Engineer: The target is aminodeoxychorismate lyase from Aspergillaceae: MSTTQVPDSASNFEIFSSLRYDPRLPLAVAENPDSYPEPSNSPYYLLAYHRDRLIAAARHFKWDEALLKAPLWSQGDVDSLKEFLDPKIPEKDKPWRLRIAIVSNGQPSCQVAPTAPIDPCNLLIPSLRPVTDAPIWKVYVDSEEITPSGFTTHKTSSRDDYNAARLRVGINSPTETAEVLMVNRNGEVMEGSITTPYFRSRGSTQSESRPSWITPPLSSGGNAGTTRRYALDQGFCIERIFRKDELVDGEDCWLSNGVRGFMRGVVVLTR
The starting minibinder is: MDFLNLSSLKGLGPSEEDIKEFFDFFTDFYAEVFDYFFDNYEPSSKEFEAFYKEMEELFEEMLEMFKKDPKKFFKFMKKKK

Co-folded model of the target and the binder:
Amino acid sequence: MSTTQVPDSASNFEIFSSLRYDPRLPLAVAENPDSYPEPSNSPYYLLAYHRDRLIAAARHFKWDEALLKAPLWSQGDVDSLKEFLDPKIPEKDKPWRLRIAIVSNGQPSCQVAPTAPIDPCNLLIPSLRPVTDAPIWKVYVDSEEITPSGFTTHKTSSRDDYNAARLRVGINSPTETAEVLMVNRNGEVMEGSITTPYFRSRGSTQSESRPSWITPPLSSGGNAGTTRRYALDQGFCIERIFRKDELVDGEDCWLSNGVRGFMRGVVVLTR
Amino acid sequence: MDFLNLSSLKGLGPSEEDIKEFFDFFTDFYAEVFDYFFDNYEPSSKEFEAFYKEMEELFEEMLEMFKKDPKKFFKFMKKKK
């Protein structure tokens, strides 16, 4: 690998985590609170997992010394983070997308954007009940392979590989909900460009007596997504190396992220 | 002006009913715009700030139209769908 640095703007990056604020989330969680991580009464989707992911990324880039001096990050619970976020919410009865960012000196920021309402059940583990009227995402796979790095295993503003992958498969249509699967140099699916993917189990009929969803392991090079952690903790999926050549055109899959929750997908291998 | 906050729009001339309708329309419209932006492009903080500033300028332009004639504004917005 070349040690030549990218332009100065690429070396000046931030760690971030995007999450949903949804005033309807606590009521949905209250129906089955044991199936959702604490705090169960929070409108901030998977808040504790987002805090953990930000701290883990800061430790990886060796920013944690500065970050953990502040009470916001040094406390063992999410209350300080909640207090930081609460004044950012423009209208408490509407959903919002929050982008929490940290720079190398530990300085936090939060940017807020409106986001469309969804059925709050989409934020919970998928069930056997019918899915709501959410769009089905077209899931493409990148034609190029990438080398995993700290910028694929952690959420940062350094996203050139992800942006290039989306352009290569033609995700630039304003009317299309679409994703691209990222692939490492061993031909293993890492993650989606903005989501965690979940594929149906593979194997013989005896091995398939426990059908479940599979998601790529972190060893394939993707990030430790908050909804990925949620799905694993709740037994929705298991980790398994999933190769690009195991994809089947037209097969159903799931996608997830911290803003939209769980989304249905369909794999598209032909254009 | 903070286009994400209903309270920032109070006292601008039009009725409270018209102001709430305007706010709800723009919140719904911008929810789609920002969702599209984030689904197709994961911005840095600086890129988000630049996009936000553009949306703020557009909001201010539309707010001036609304303040002048709310009925004409809503008729205009129906055509732009």

Analyst: All structures and binding outcomes here are computer predictions, not measurements.

Engineer: What does L4I+F38M do in the first round?

Analyst: It is predicted to impair binding. In the binder's opening loop, branched Ile4 keeps the target's Pro90 and Trp96 but loses Pro114. Met38, in the first helix, meets the target's Arg97 as phenylalanine did. Either swap could be responsible, and the start remains the reference.

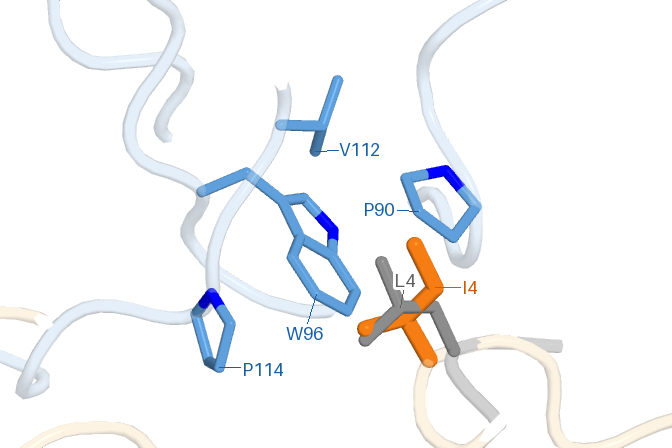
L4I near the target's Pro90, Trp96 and Pro114, with the old side chain gray, the new orange and target residues blue. In every panel, a dashed line is a polar contact in that particular model; the discussion ignores those that don't recur across predictions.

Engineer: And F23L+S44M?

Analyst: Predicted affinity is about level, so neither is kept. Leu23, in the first helix, gives up phenylalanine's contact with the target's Lys94, while loop residue Met44 leans on the target's Glu14. The binder shifts, and new polar contacts may offset the losses.

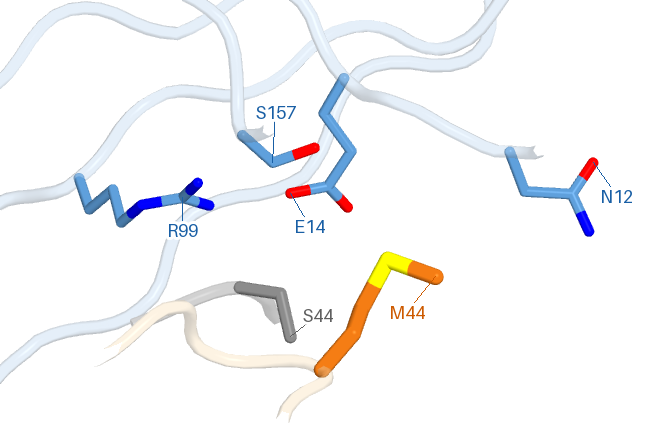
S44M beside the target's Glu14, Arg99 and Ser157.

Engineer: How about S7F+F34I?

Analyst: Predicted affinity drops sharply, leaving no reliable pose. Loop residue Ser7 only grazes the target's Glu91, whereas helical Phe34 rests against its Ala113 and Pro114. Losing that ring may matter, but so may the added bulk at 7.

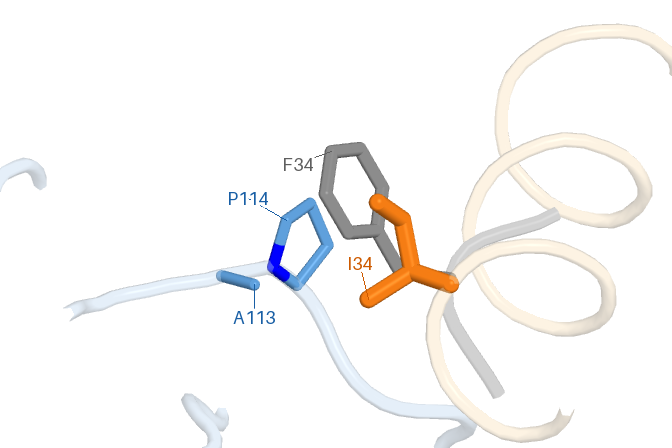
F34I by the target's Ala113 and Pro114.

Engineer: What about L6E+F38E?

Analyst: This is computed to be unfavorable. Loop residue Glu6 keeps the backbone hydrogen bond to the target's Glu91, though it may bring like charges together. Glu38 touches the target's Arg97 without forming a salt bridge.

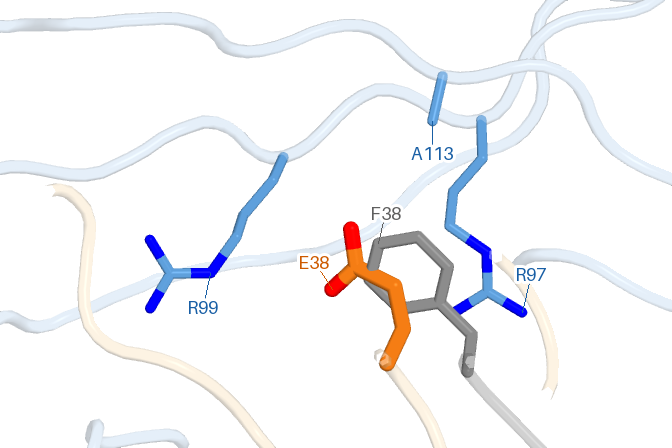
F38E near the target's Arg97, Arg99 and Ala113.

Engineer: Next, T27L+Y41K?

Analyst: The pair is predicted to improve binding and becomes the reference. In the first helix, Thr27 meets only the target's Lys94; leucine also reaches Trp96 and Pro114, plausibly burying more nonpolar surface. Loop residue Lys41 sits closer against the target's Asn163 than tyrosine did.

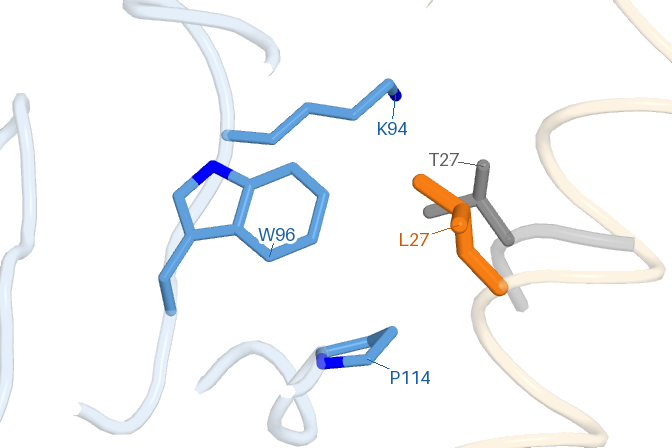
T27L with the target's Lys94, Trp96 and Pro114.

Engineer: What follows from N40Q+E49A?

Analyst: Predicted affinity is higher, and both carry forward. Gln40, ending the first helix, turns a simple contact with the target's Arg166 into a backbone hydrogen bond. Position 49, in the second helix, stays peripheral. The binder's Asp35 also regains a salt bridge to the target's Arg97, lost the round before, which may help.

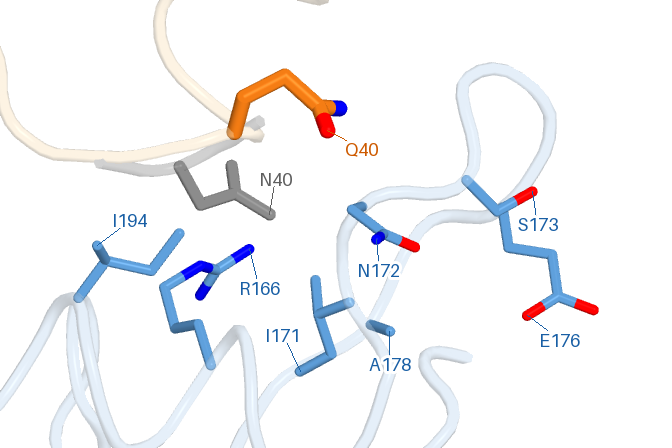
N40Q near the target's Arg166, Ile171 and Ile194.

Engineer: And K41Y+Y52E?

Analyst: Predicted binding is essentially unchanged, so the reference stands. Either side chain at 41 only brushes the target here, and Glu52, in the second helix, loses tyrosine's faint touch on the target's Val112. Both positions seem marginal.

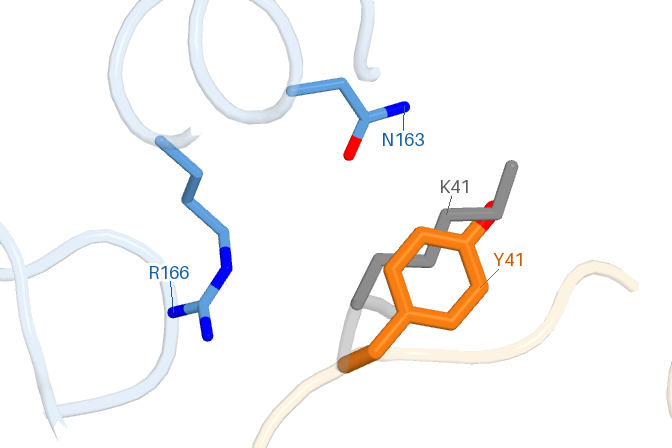
K41Y beside the target's Asn163 and Arg166.

Engineer: How does N5K+F38A fare?

Analyst: It is computed to be favorable, giving a new reference. Loop residue Lys5 lies against the target's Pro90, as asparagine did. Ala38 largely withdraws from the target's Arg97 and Ala113, while the binder's Tyr30 settles onto the target's Ala113 and Pro114. Perhaps a small residue lets the helix seat better, which methionine and glutamate would not, but neither swap is isolated.

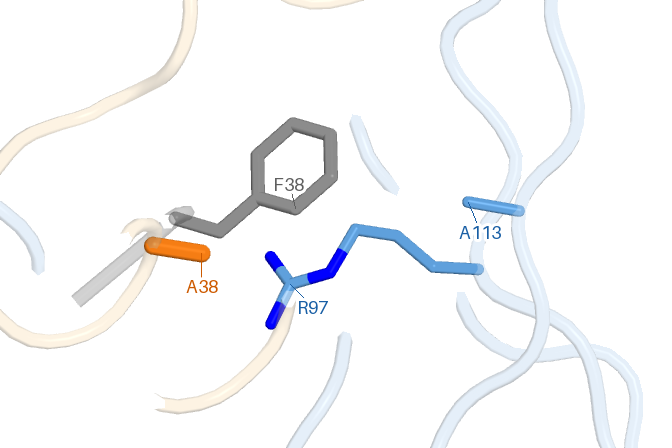
F38A by the target's Arg97 and Ala113.

Engineer: What about Y30Q+Y36R?

Analyst: Predicted affinity is lower. Both sit in the first helix. Gln30 scarcely reaches the target's Pro114 and leaves Ala113, while position 36 stays at the fringe near the target's Pro174. The lost ring at 30 seems the likelier cause.

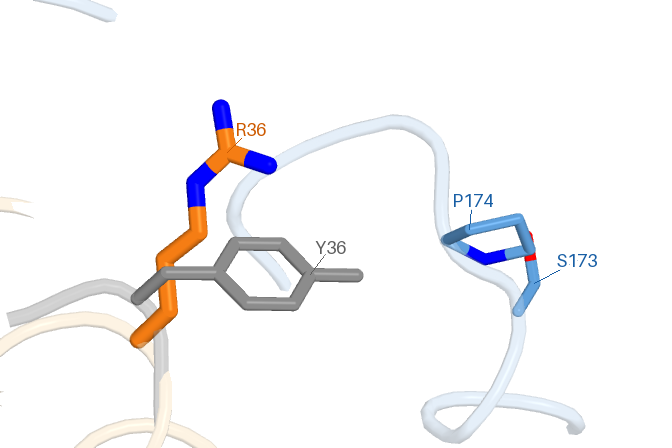
Y36R near the target's Ser173 and Pro174.

Engineer: And A31Q+E42M?

Analyst: These are predicted to impair binding severely, and no dependable pose emerges. Helical Ala31 fits against the target's Pro114 and Thr115, where glutamine may be too large. Loop residue Glu42 hydrogen-bonds to the target's Ser18 and pairs with its Lys155, roles uncharged methionine cannot fill.

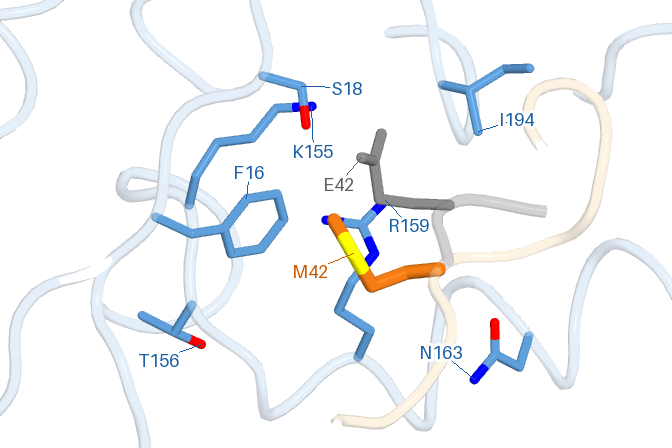
E42M, laid onto the earlier pose, near the target's Phe16, Ser18, Lys155 and Arg159.

Engineer: What happens with Q40Y+K41L?

Analyst: The computed effect is unfavorable. Tyr40 keeps the backbone bond to the target's Arg166 and adds packing there and on Ile194, while Leu41 stays marginal. However, the binder's Tyr30 leaves the target's Ala113 and Pro114, possibly outweighing that gain.

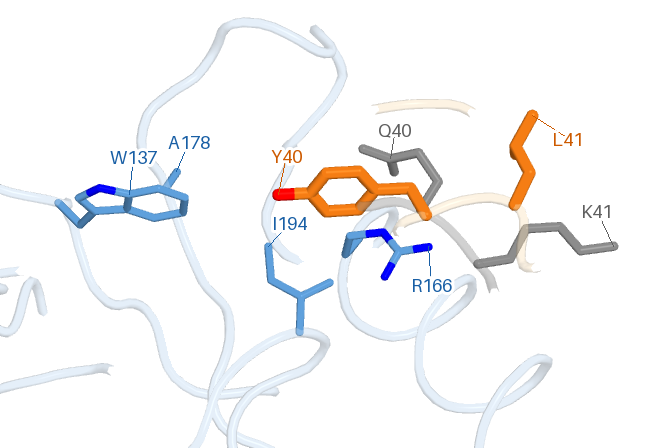
Q40Y+K41L near the target's Trp137, Arg166 and Ile194, with the old binder laid onto the new pose.

Engineer: And F23H+K41L?

Analyst: Predicted affinity is much lower. His23 keeps the target's Glu91 but loses Lys94, Leu41 hardly engages, and the binder's Tyr30 again comes away. Polar histidine may suit this spot poorly, though leucine also lost that lysine without a net cost, so contacts don't fully explain the drop.

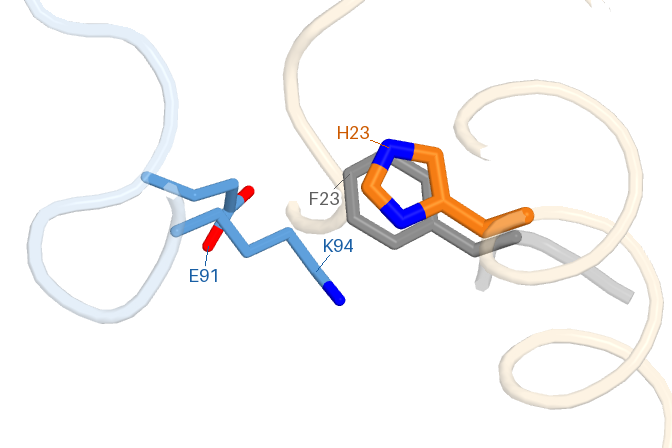
F23H with the target's Glu91 and Lys94.

Engineer: How about D35A+D39N?

Analyst: That is computed to be strongly unfavorable. In the first helix, Ala35 forfeits the salt bridge to the target's Arg97 and hydrogen bonds to Thr115 and Ala116. Asn39 keeps its backbone bond to the target's Arg166 but loses Trp137 and the Arg260 salt bridge. This arginine-rich surface appears to favor acids.

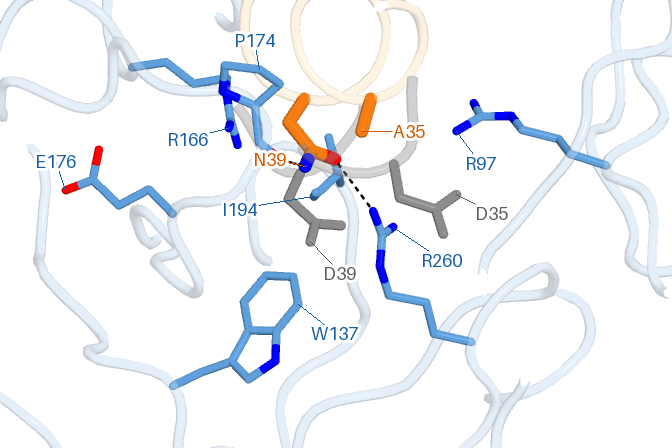
D35A+D39N among the target's Arg97, Trp137, Arg166 and Arg260.

Engineer: What does L4F+K5N do?

Analyst: It is predicted to impair binding. Phe4 extends leucine's contacts to the target's Val112 and Pro114, while Asn5 loosens from its Pro90. Wider contact need not mean a better fit, and the cost could equally come from losing lysine.

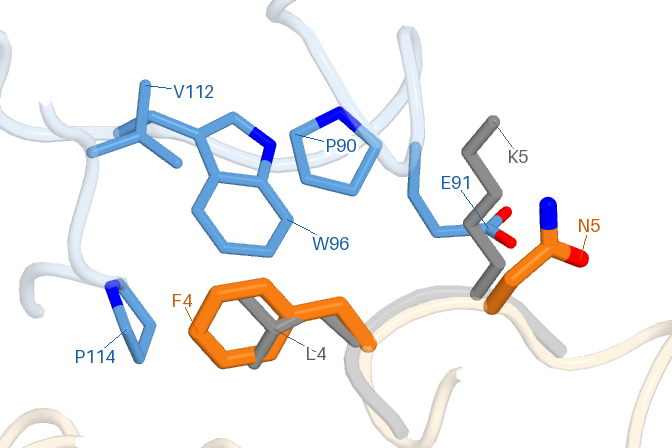
L4F+K5N near the target's Pro90, Trp96, Val112 and Pro114.

Engineer: And E42D+F48Y?

Analyst: Predicted affinity falls. Asp42 still touches the target's Phe16 and Arg159 but loses the bonds to Ser18 and Lys155, presumably being too short. In the second helix, more polar Tyr48 lets go of the target's Val112 and Ala113.

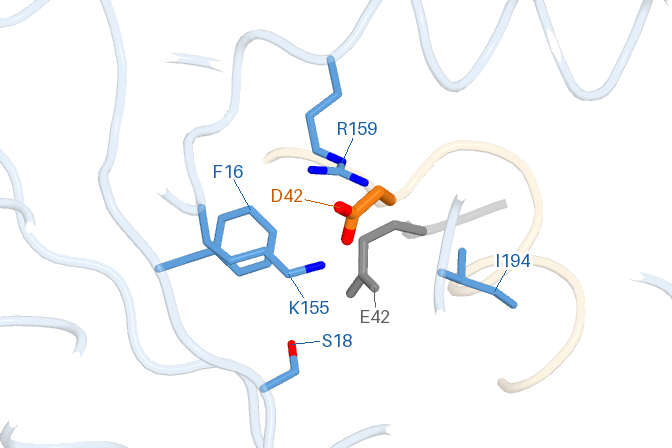
E42D near the target's Phe16, Ser18, Lys155 and Arg159.

Engineer: Which design comes out best?

Analyst: The one carrying N5K+T27L+F38A+N40Q+Y41K+E49A, with predicted binding far better than the start: MDFLKLSSLKGLGPSEEDIKEFFDFFLDFYAEVFDYFADQKEPSSKEFAAFYKEMEELFEEMLEMFKKDPKKFFKFMKKKK

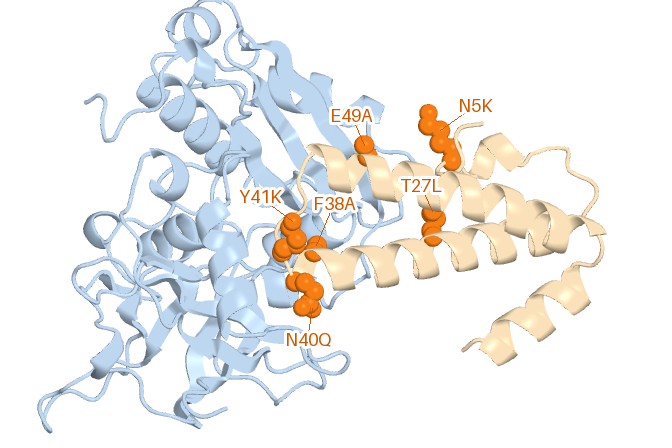
The final complex, target pale blue and binder pale orange, with changed side chains as orange spheres.

Engineer: So what does this target want?

Analyst: The predictions favor acidic binder residues facing its positive charges: Asp24 at Lys94, Asp35 at Arg97, Asp39 at Arg260, and the longer Glu42 at Lys155. They favor nonpolar cover from the binder's Leu4, Phe23 and Leu27 around the target's Pro90, Lys94 and Trp96, and from its Tyr30, Phe34 and Phe48 along the target's Val112 to Pro114. Binder positions 31 and 38 seem best kept small, alongside Lys5 and Gln40. Since the swaps come in pairs, these preferences are inferred, but the changes to avoid are neutralizing Asp35, Asp39 or Glu42, shortening Glu42, and replacing the interface rings with polar or branched side chains.